Designing a minibinder against a bacterial HEAT repeat protein

The starting design is a 70-residue minibinder that lays its first helix across a mostly helical surface of the target, a bacterial HEAT repeat domain-containing protein. All structures and binding outcomes here are computed predictions, not measurements.

Target: MNIMTQDIYNSIREILLCDEDIDFCCKLLLKITFNCDDWKWIQNVCIDIINSNREKNICGLAVTCIGHLARIHGKIEKERIFEVFNQQKDNPFINDRIGDAIDDIDMFVHE

Starting binder: SSSSSSSSRARARRLIELLVDAMEEGSEDLEEALAEVFRALASGDEEEAREVKERLSRDPDKSPIAEFFQ

A model of the two together, with the target as the first chain:
């Protein structure tokens, strides 16, 4: 689906990084992950969420959504993602979700 | 504070909510209409926004979307 323009992408990114309604942000991220074809853009937003130290639930969901990208598209930028995950290895709050996402990547992303 | 951008941000959020709902339902006609509204409002081109509103108002399936311009 090619209805996504840069203006729409920028608006979604701003919401996901800044909007105080975490439940809305989580729903939006999940819907975009399953319905938007631009996996690299979604991956980059997820990375930004993780690195921003936003609220724990959307950070955890961003990790889970990287695993979803692996399942849906069979593609992610492994080296970047593993570096981001390694920087979070001592975060007990999302560490189990990182393990699950790595399992998805190992299973579905070849090459 | 960011009061000057707050109404634009609220409108963008509302449009994104509607767009994502249309995507989830698989309604391609609504997706295209909502993306067009978003683009017209984001550009700030009042003539384009007026033309989009008039066209949507004439289509009974899309006239509720035209209310978004008011």

Binder I16 and L19 meet a hydrophobic patch formed by target I8, I12, I15 and L28. On either side are salt bridges, from binder R13 to target D19 and D21, and from binder D21 and E24 to target K31. The binder's second helix contributes F38. Each round mutates the incumbent, the best binder so far, and a variant replaces it only by ranking higher.

Round 1. Problem: Binder A42, in the second helix, has no steady contact with the target. What does A to L at position 42 do? Solution: The variant ranks lower, and its placement on the target is uncertain. Leucine may need more room than this spot offers, though the contacts do not settle that.

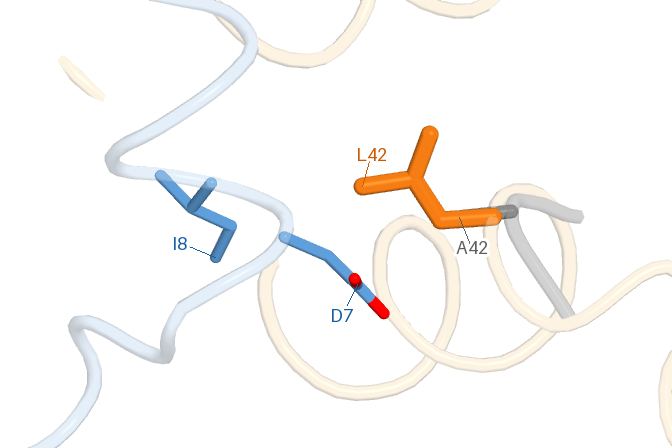
A to L at position 42 is overlaid on the earlier pose near target D7 and I8, with the old side chain gray, the new one orange and target residues blue. Dashes in these pictures mark polar contacts in a single prediction; the discussion ignores those that don't recur across predictions.

Round 2. Problem: Binder S2 lies in the opening loop and makes no lasting target contact. How does S to P at position 2 fare? Solution: It ranks higher, and P2 is carried forward. Proline has no steady contact either, although binder I16 now also reaches target S11. Proline restricts the backbone, but the contacts offer no clear explanation for the gain.

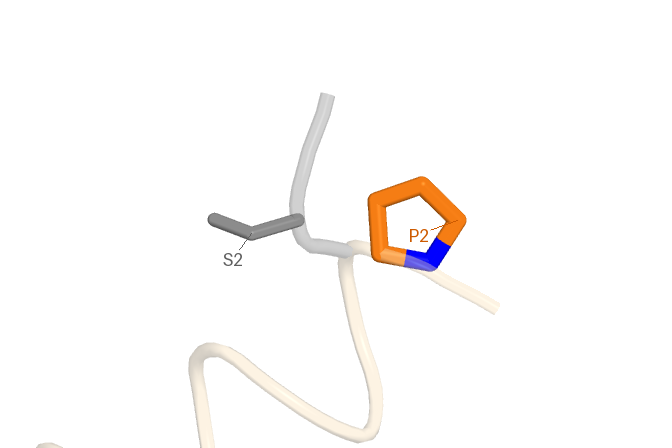
S to P at position 2 is shown with the old binder laid onto the new pose and no target residue close enough to draw.

Round 3. Problem: Binder V20, in the first helix, rests against target L28, K31 and I32. What follows from V to E at position 20? Solution: The design ranks far lower, with no reliable pose. Although glutamate could pair with lysine, burying its charge beside leucine and isoleucine probably costs too much.

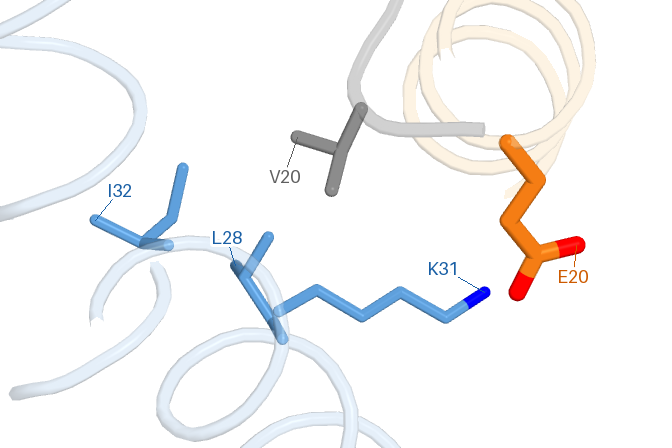
V to E at position 20 is overlaid on the earlier pose beside target L28, K31 and I32.

Round 4. Problem: One helical turn along, binder E24 forms a salt bridge with target K31. What about E to M at position 24? Solution: This ranks far lower, and the binder cannot be placed with confidence. Neutral methionine cannot make the salt bridge, which suggests that the charge pair helps position the helix.

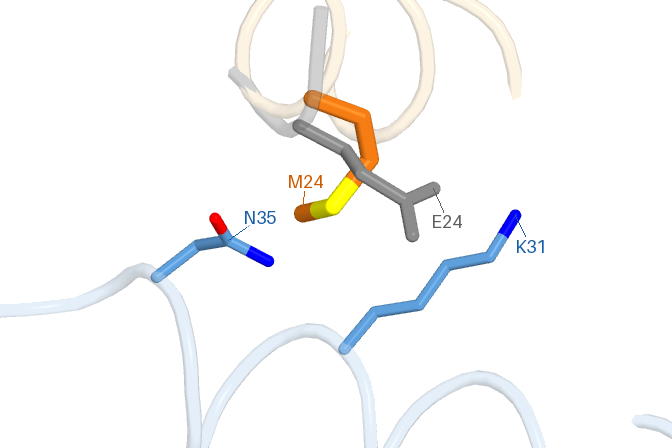
E to M at position 24 is overlaid on the earlier pose near target K31 and N35.

Round 5. Problem: Binder F38 lies against target D7, I8 and S11. Where does F to M at position 38 leave the design? Solution: It ranks far lower and has no dependable pose. A flexible methionine may fit this surface less well than the rigid ring.

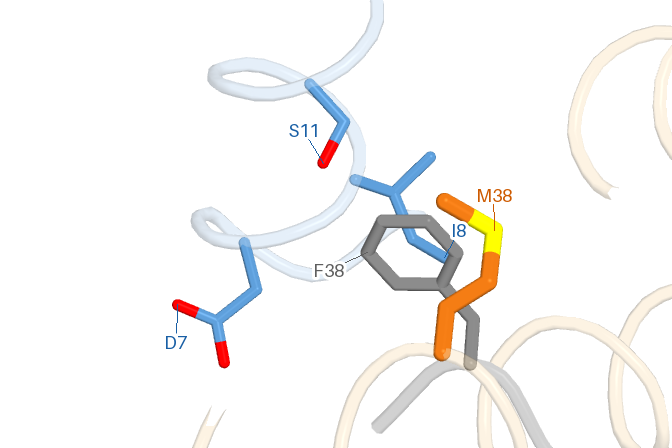
F to M at position 38 appears with target D7, I8 and S11.

Round 6. Problem: Binder I16 sits among target S11, I12, I15 and L28. How does I to F at position 16 compare? Solution: The variant ranks far lower, and no convincing complex emerges. Both residues are hydrophobic, so the likely difficulty is fitting a larger ring between the helices.

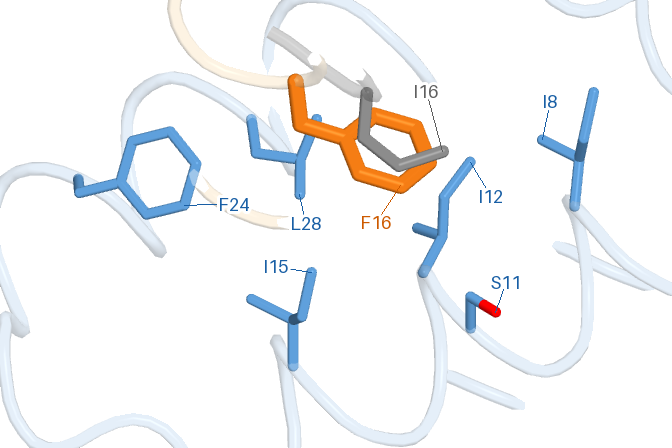
I to F at position 16 is drawn among target I8, S11, I12, I15, F24 and L28.

Round 7. Problem: Binder D21, in the first helix, pairs with target K31. What happens with D to Y at position 21? Solution: The result ranks far lower, with its pose in doubt. Tyrosine removes a charge and adds bulk, and either could disturb the acidic pair around the target's lysine.

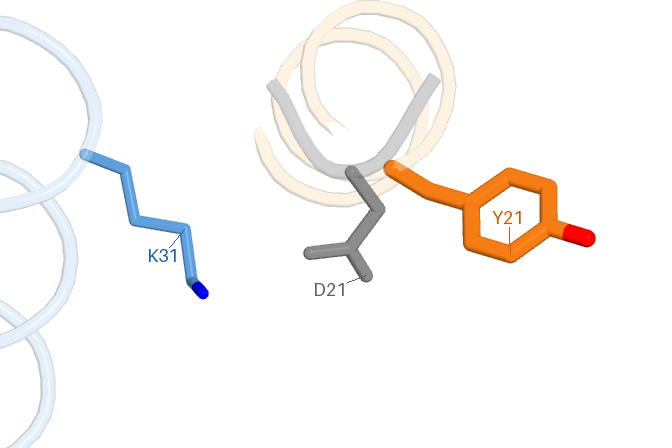
D to Y at binder position 21 is shown beside target K31.

Round 8. Problem: Binder L19 touches target I3 and I8. What is the effect of L to Y at position 19? Solution: It ranks higher, so Y19 joins the incumbent. The pose shifts, and tyrosine meets target I8 and Y9. Binder I16 gains target I8, while binder E31 leaves target I3. The ring plausibly gives this part of the hydrophobic patch a broader surface to lean on.

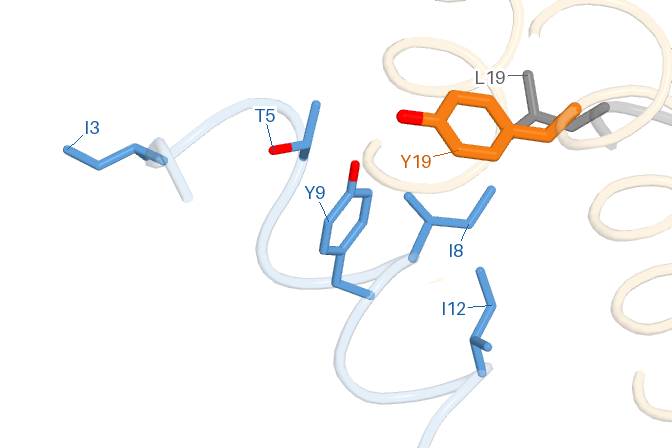
L to Y at position 19 appears with target I3, T5, I8, Y9 and I12.

Round 9. Problem: Binder R13 bridges to target D19 and D21 and touches target F24. Binder I16 contacts target I8, S11, I12 and L28, and binder D21 pairs with target K31. What comes of R to E at position 13, I to V at position 16 and D to E at position 21? Solution: Together they rank far lower. In a different pose, binder E13 only grazes target S11, valine keeps the old contacts except target L28, and binder E21 has no steady partner. Repulsion between E13 and the target's aspartates is a reasonable suspect, but no mutation is isolated.

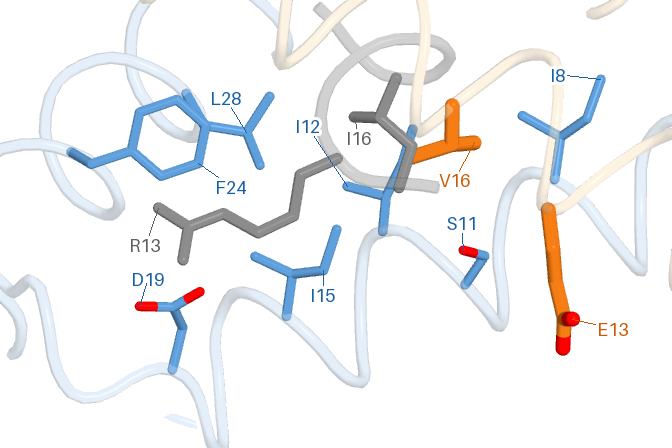
I to V at position 16 and R to E at position 13 are drawn with target residues including S11, I12, D19 and F24.

Round 10. Problem: Binder I16 still contacts target I8, S11, I12 and L28. Binder M23, late in the first helix, meets target N35 and C36, and binder F38 meets target D7, I8 and S11. How do I to V at position 16, M to L at position 23 and F to T at position 38 fare? Solution: The combination ranks higher, and all three are kept. Valine contacts target S11, I12, I15 and L28, leucine just brushes target N35 and C36, and threonine rests on target D7 and I8. Binder Y19 trades target Y9 for I12, binder A35 gains target M4, and binder R39 hydrogen-bonds to the backbone of target I3. Smaller side chains may let the second helix settle closer, but the credit belongs to the set.

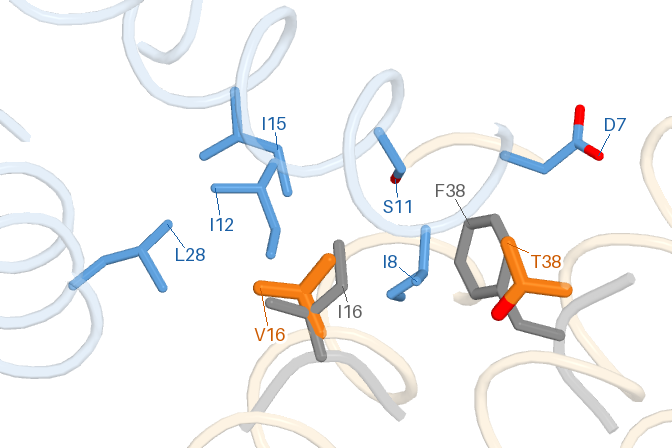
I to V at position 16 and F to T at position 38 appear with target D7, I8, S11, I12, I15 and L28.

Round 11. Problem: In the first helix, binder E17 touches target F24, and binder Y19 touches target I8 and I12. Binder T38 meets target D7 and I8. What do E to Y at position 17, Y to W at position 19 and T to N at position 38 produce? Solution: The design ranks far lower and lacks a trustworthy pose. The larger rings may crowd the interface, or asparagine may fit less snugly than threonine. These effects cannot be separated here.

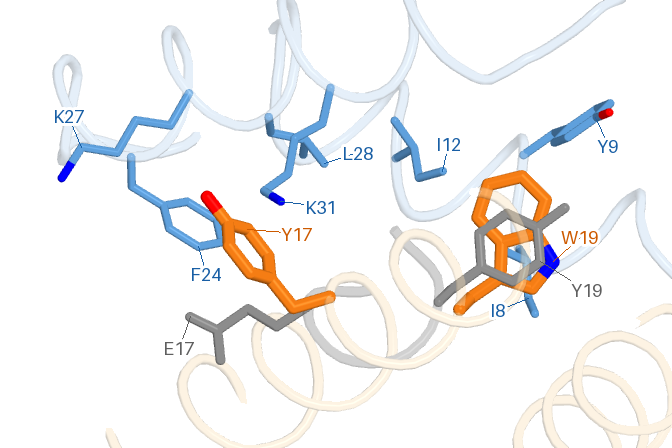
Y to W at position 19 and E to Y at position 17 are shown with target residues including I8, I12 and F24.

Round 12. Problem: Binder Y19 lies on target I8 and I12, and binder E24 pairs with target K31 and touches target N35. In the second helix, binder R39 bonds to the target's I3 backbone and lies against its D7. What about Y to W at position 19, E to D at position 24 and R to K at position 39? Solution: This variant ranks far lower. The pose shifts, with tryptophan on target I12, L28 and I32, aspartate bridging to target K27 and K31, and lysine without a steady partner. Binder D21 loses its salt bridge and binder A35 loses target M4. The new contacts apparently do not repay those lost.

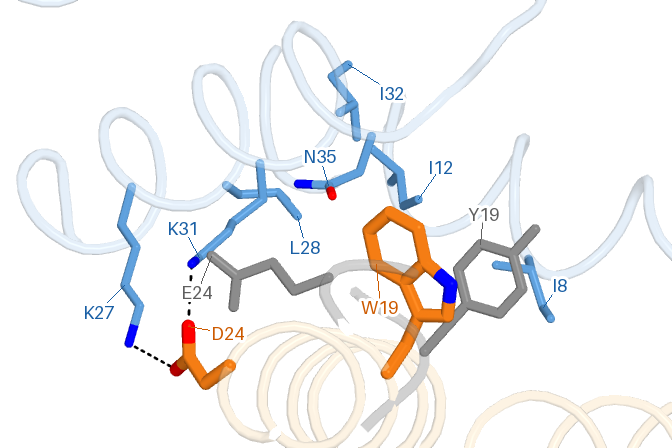
Y to W at position 19 and E to D at position 24 appear with target residues including I12, K27, L28, K31 and I32.

Round 13. Problem: Binder E17 leans on target F24. How does E to G at position 17 turn out? Solution: It ranks far lower. Glycine has no lasting contact, binder E24 loses its salt bridge, binder E36 leaves target M4, and binder R39 loses its backbone hydrogen bond. Glycine removes the carbon chain that covered the ring and tends to loosen helices, which could explain such scattered losses.

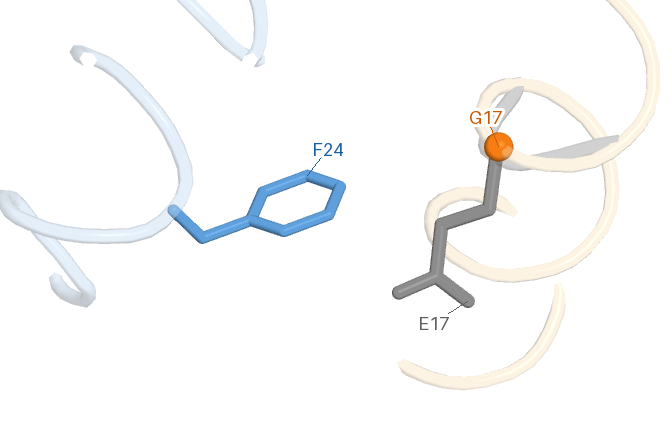
E to G at position 17 is drawn beside target F24.

Round 14. Problem: Binder R13 engages target D19, D21 and F24, binder V16 contacts target S11, I12, I15 and L28, and binder R39 meets target I3 and D7. What follows from R to Y at position 13, V to M at position 16 and R to S at position 39? Solution: The trio ranks far lower, leaving the binder's placement unresolved. Losing both arginines near acidic target residues may contribute, as may a longer side chain at position 16.

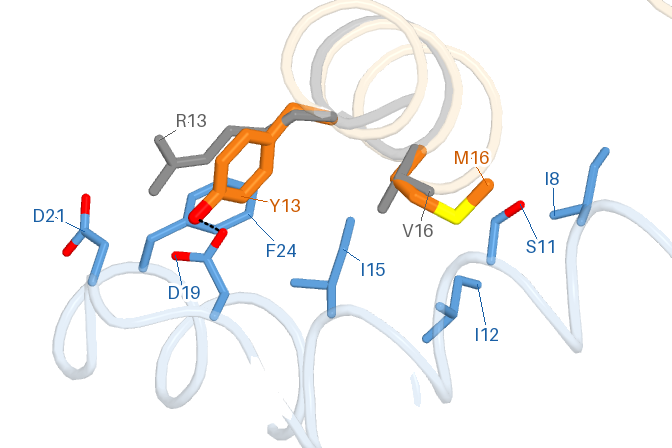
V to M at position 16 and R to Y at position 13 are shown with target residues including I12, I15, D19, D21 and F24.

Round 15. Problem: Binder R13 again meets target D19, D21 and F24, binder E24 meets target K31 and N35, and binder R39 meets target I3 and D7. How do R to L at position 13, E to D at position 24 and R to V at position 39 compare? Solution: They rank far lower, without a credible pose. Leucine and valine cannot replace the arginines' salt bridges and hydrogen bond, a likely cause, though the shorter acid may also matter.

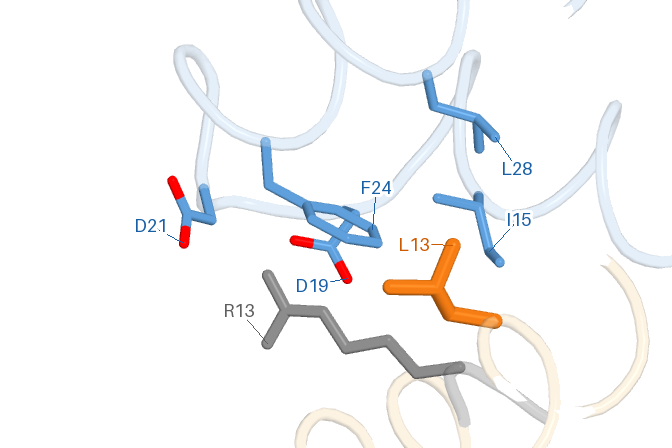
R to L at position 13 appears with target I15, D19, D21, F24 and L28.

Round 16. Problem: Binder R39 hydrogen-bonds to the target's I3 backbone and touches its D7. What does R to K at position 39 do alone? Solution: The design ranks far lower. Lysine finds no steady partner. Binder L23 gains target N35, but binder V20, D21 and A35 lose target L28, K31 and M4, respectively. Positive charge alone seems insufficient, perhaps because arginine reaches farther and offers more hydrogen-bond donors. This mutation could account for much of round 12.

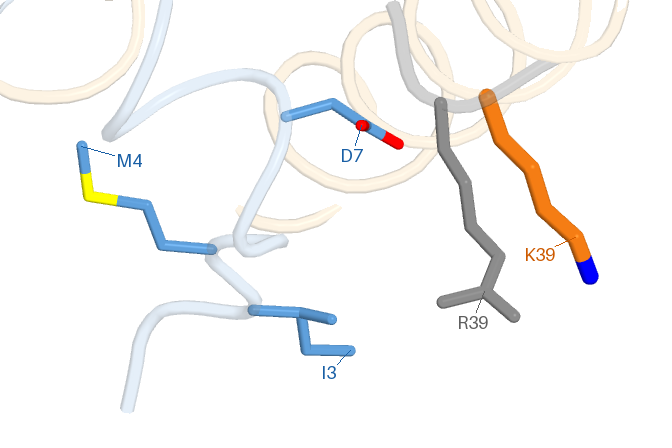
R to K at position 39 is drawn with target I3, M4 and D7.

Round 17. Problem: Binder D21 and E24 both pair with target K31, the latter also touching target N35, while binder R39 meets target I3 and D7. What comes of D to N at position 21, E to D at position 24 and R to E at position 39? Solution: The variant ranks lower. Binder N21 and E39 have no steady contacts, and binder D24 bridges to target K27 and K31. In the shifted pose, binder V20 leaves target L28 and K31, and binder A35 leaves target M4. However, binder R11 pairs with target D7 and binder A12 meets target S11 and I15, which may explain why the fall is smaller than in round 16.

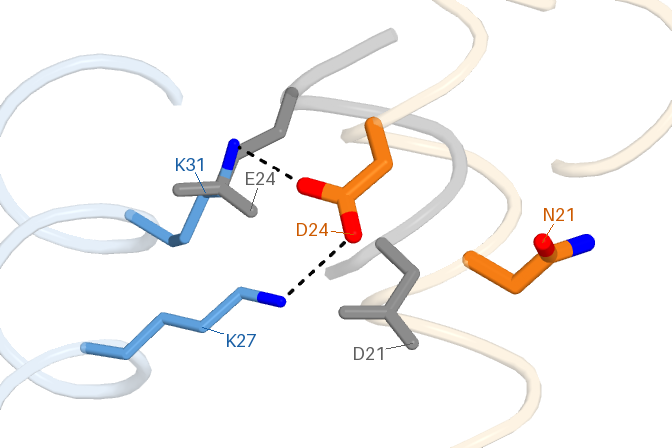
E to D at position 24 and D to N at position 21 appear near target K27 and K31, with the old binder laid onto the new pose.

Round 18. Problem: Binder V20 contacts target L28 and K31, binder L23 skims target N35 and C36, and binder E24 engages target K31 and N35. What happens with V to T at position 20, L to S at position 23 and E to H at position 24? Solution: This set ranks far lower, and its pose is uncertain. Two hydrophobic side chains become polar and an acid disappears. Round 4 suggests that losing the acid could be enough.

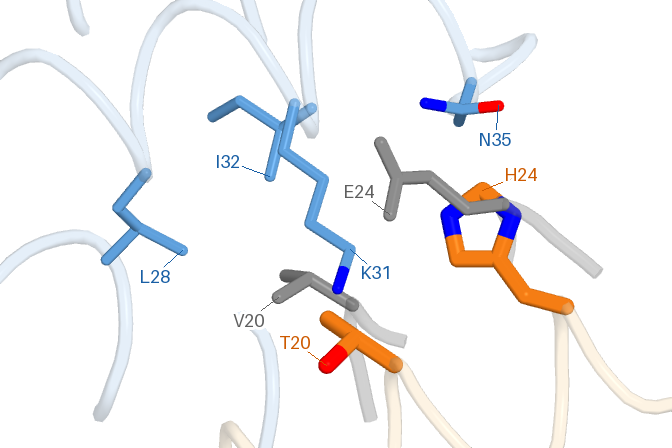
V to T at position 20 and E to H at position 24 are shown with target L28, K31, I32 and N35.

Round 19. Problem: Binder V20 rests against target L28 and K31. Where does V to A at position 20 place the design? Solution: It ranks higher and becomes the incumbent. Alanine keeps only target K31, while binder L23 makes fuller contact with target C36. A smaller nonpolar side chain may let this end of the helix sit closer.

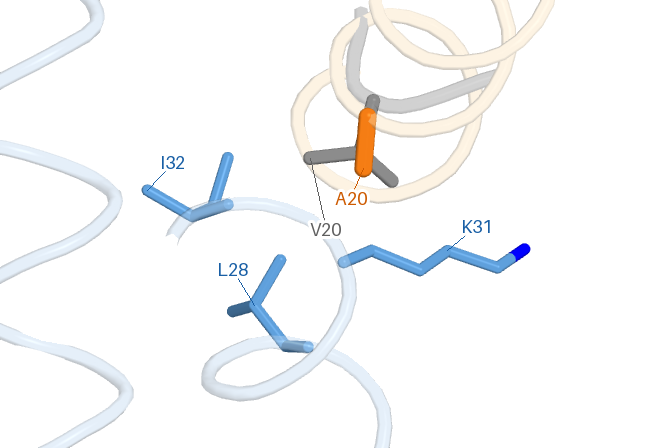
V to A at position 20 appears beside target L28, K31 and I32.

The round 19 design is the best overall and ranks far higher than the start, with a confidently predicted interface. It carries the new residues P2, V16, Y19, A20, L23 and T38.

Final binder: SPSSSSSSRARARRLVELYADALEEGSEDLEEALAEVTRALASGDEEEAREVKERLSRDPDKSPIAEFFQ

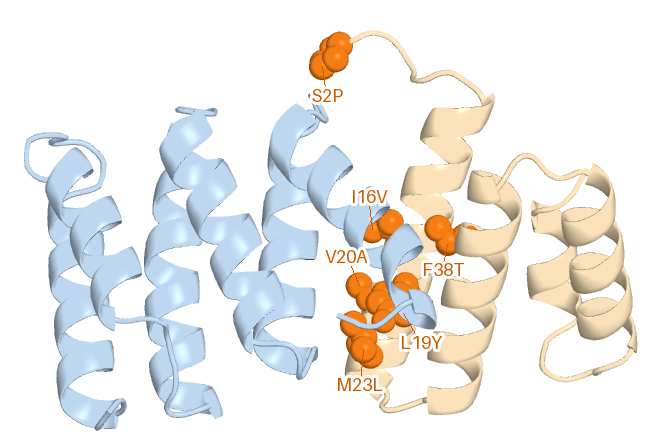
The whole final complex shows the target in pale blue and the binder in pale orange, with side chains that differ from the start as orange spheres.

For this target, the predictions favor a closely fitted hydrophobic center flanked by charge pairs. On the binder's first helix, that means a compact branched residue at position 16 against target I12, I15 and L28, tyrosine at 19 over target I8 and I12, and a small nonpolar residue at 20. Around them, the preferred residues are arginine at 13 for target D19 and D21, a helix-friendly side chain at 17 that reaches target F24, and acids at 21 and 24 for target K31. Leucine at 23, beside target C36, and threonine at 38, on target D7 and I8, are supported only as a set with V16. Position 39 favors arginine, which still lies against target D7 in the final complex, although its backbone hydrogen bond is no longer evident. Proline at 2 helps without any steady contact of its own.

The predictions disfavor phenylalanine at 16, glycine at 17, a negative charge at 20, methionine at 38, leucine at 42 and removal of the flanking charges. Even a swap that keeps the charge, lysine for arginine at 39, is predicted to be costly.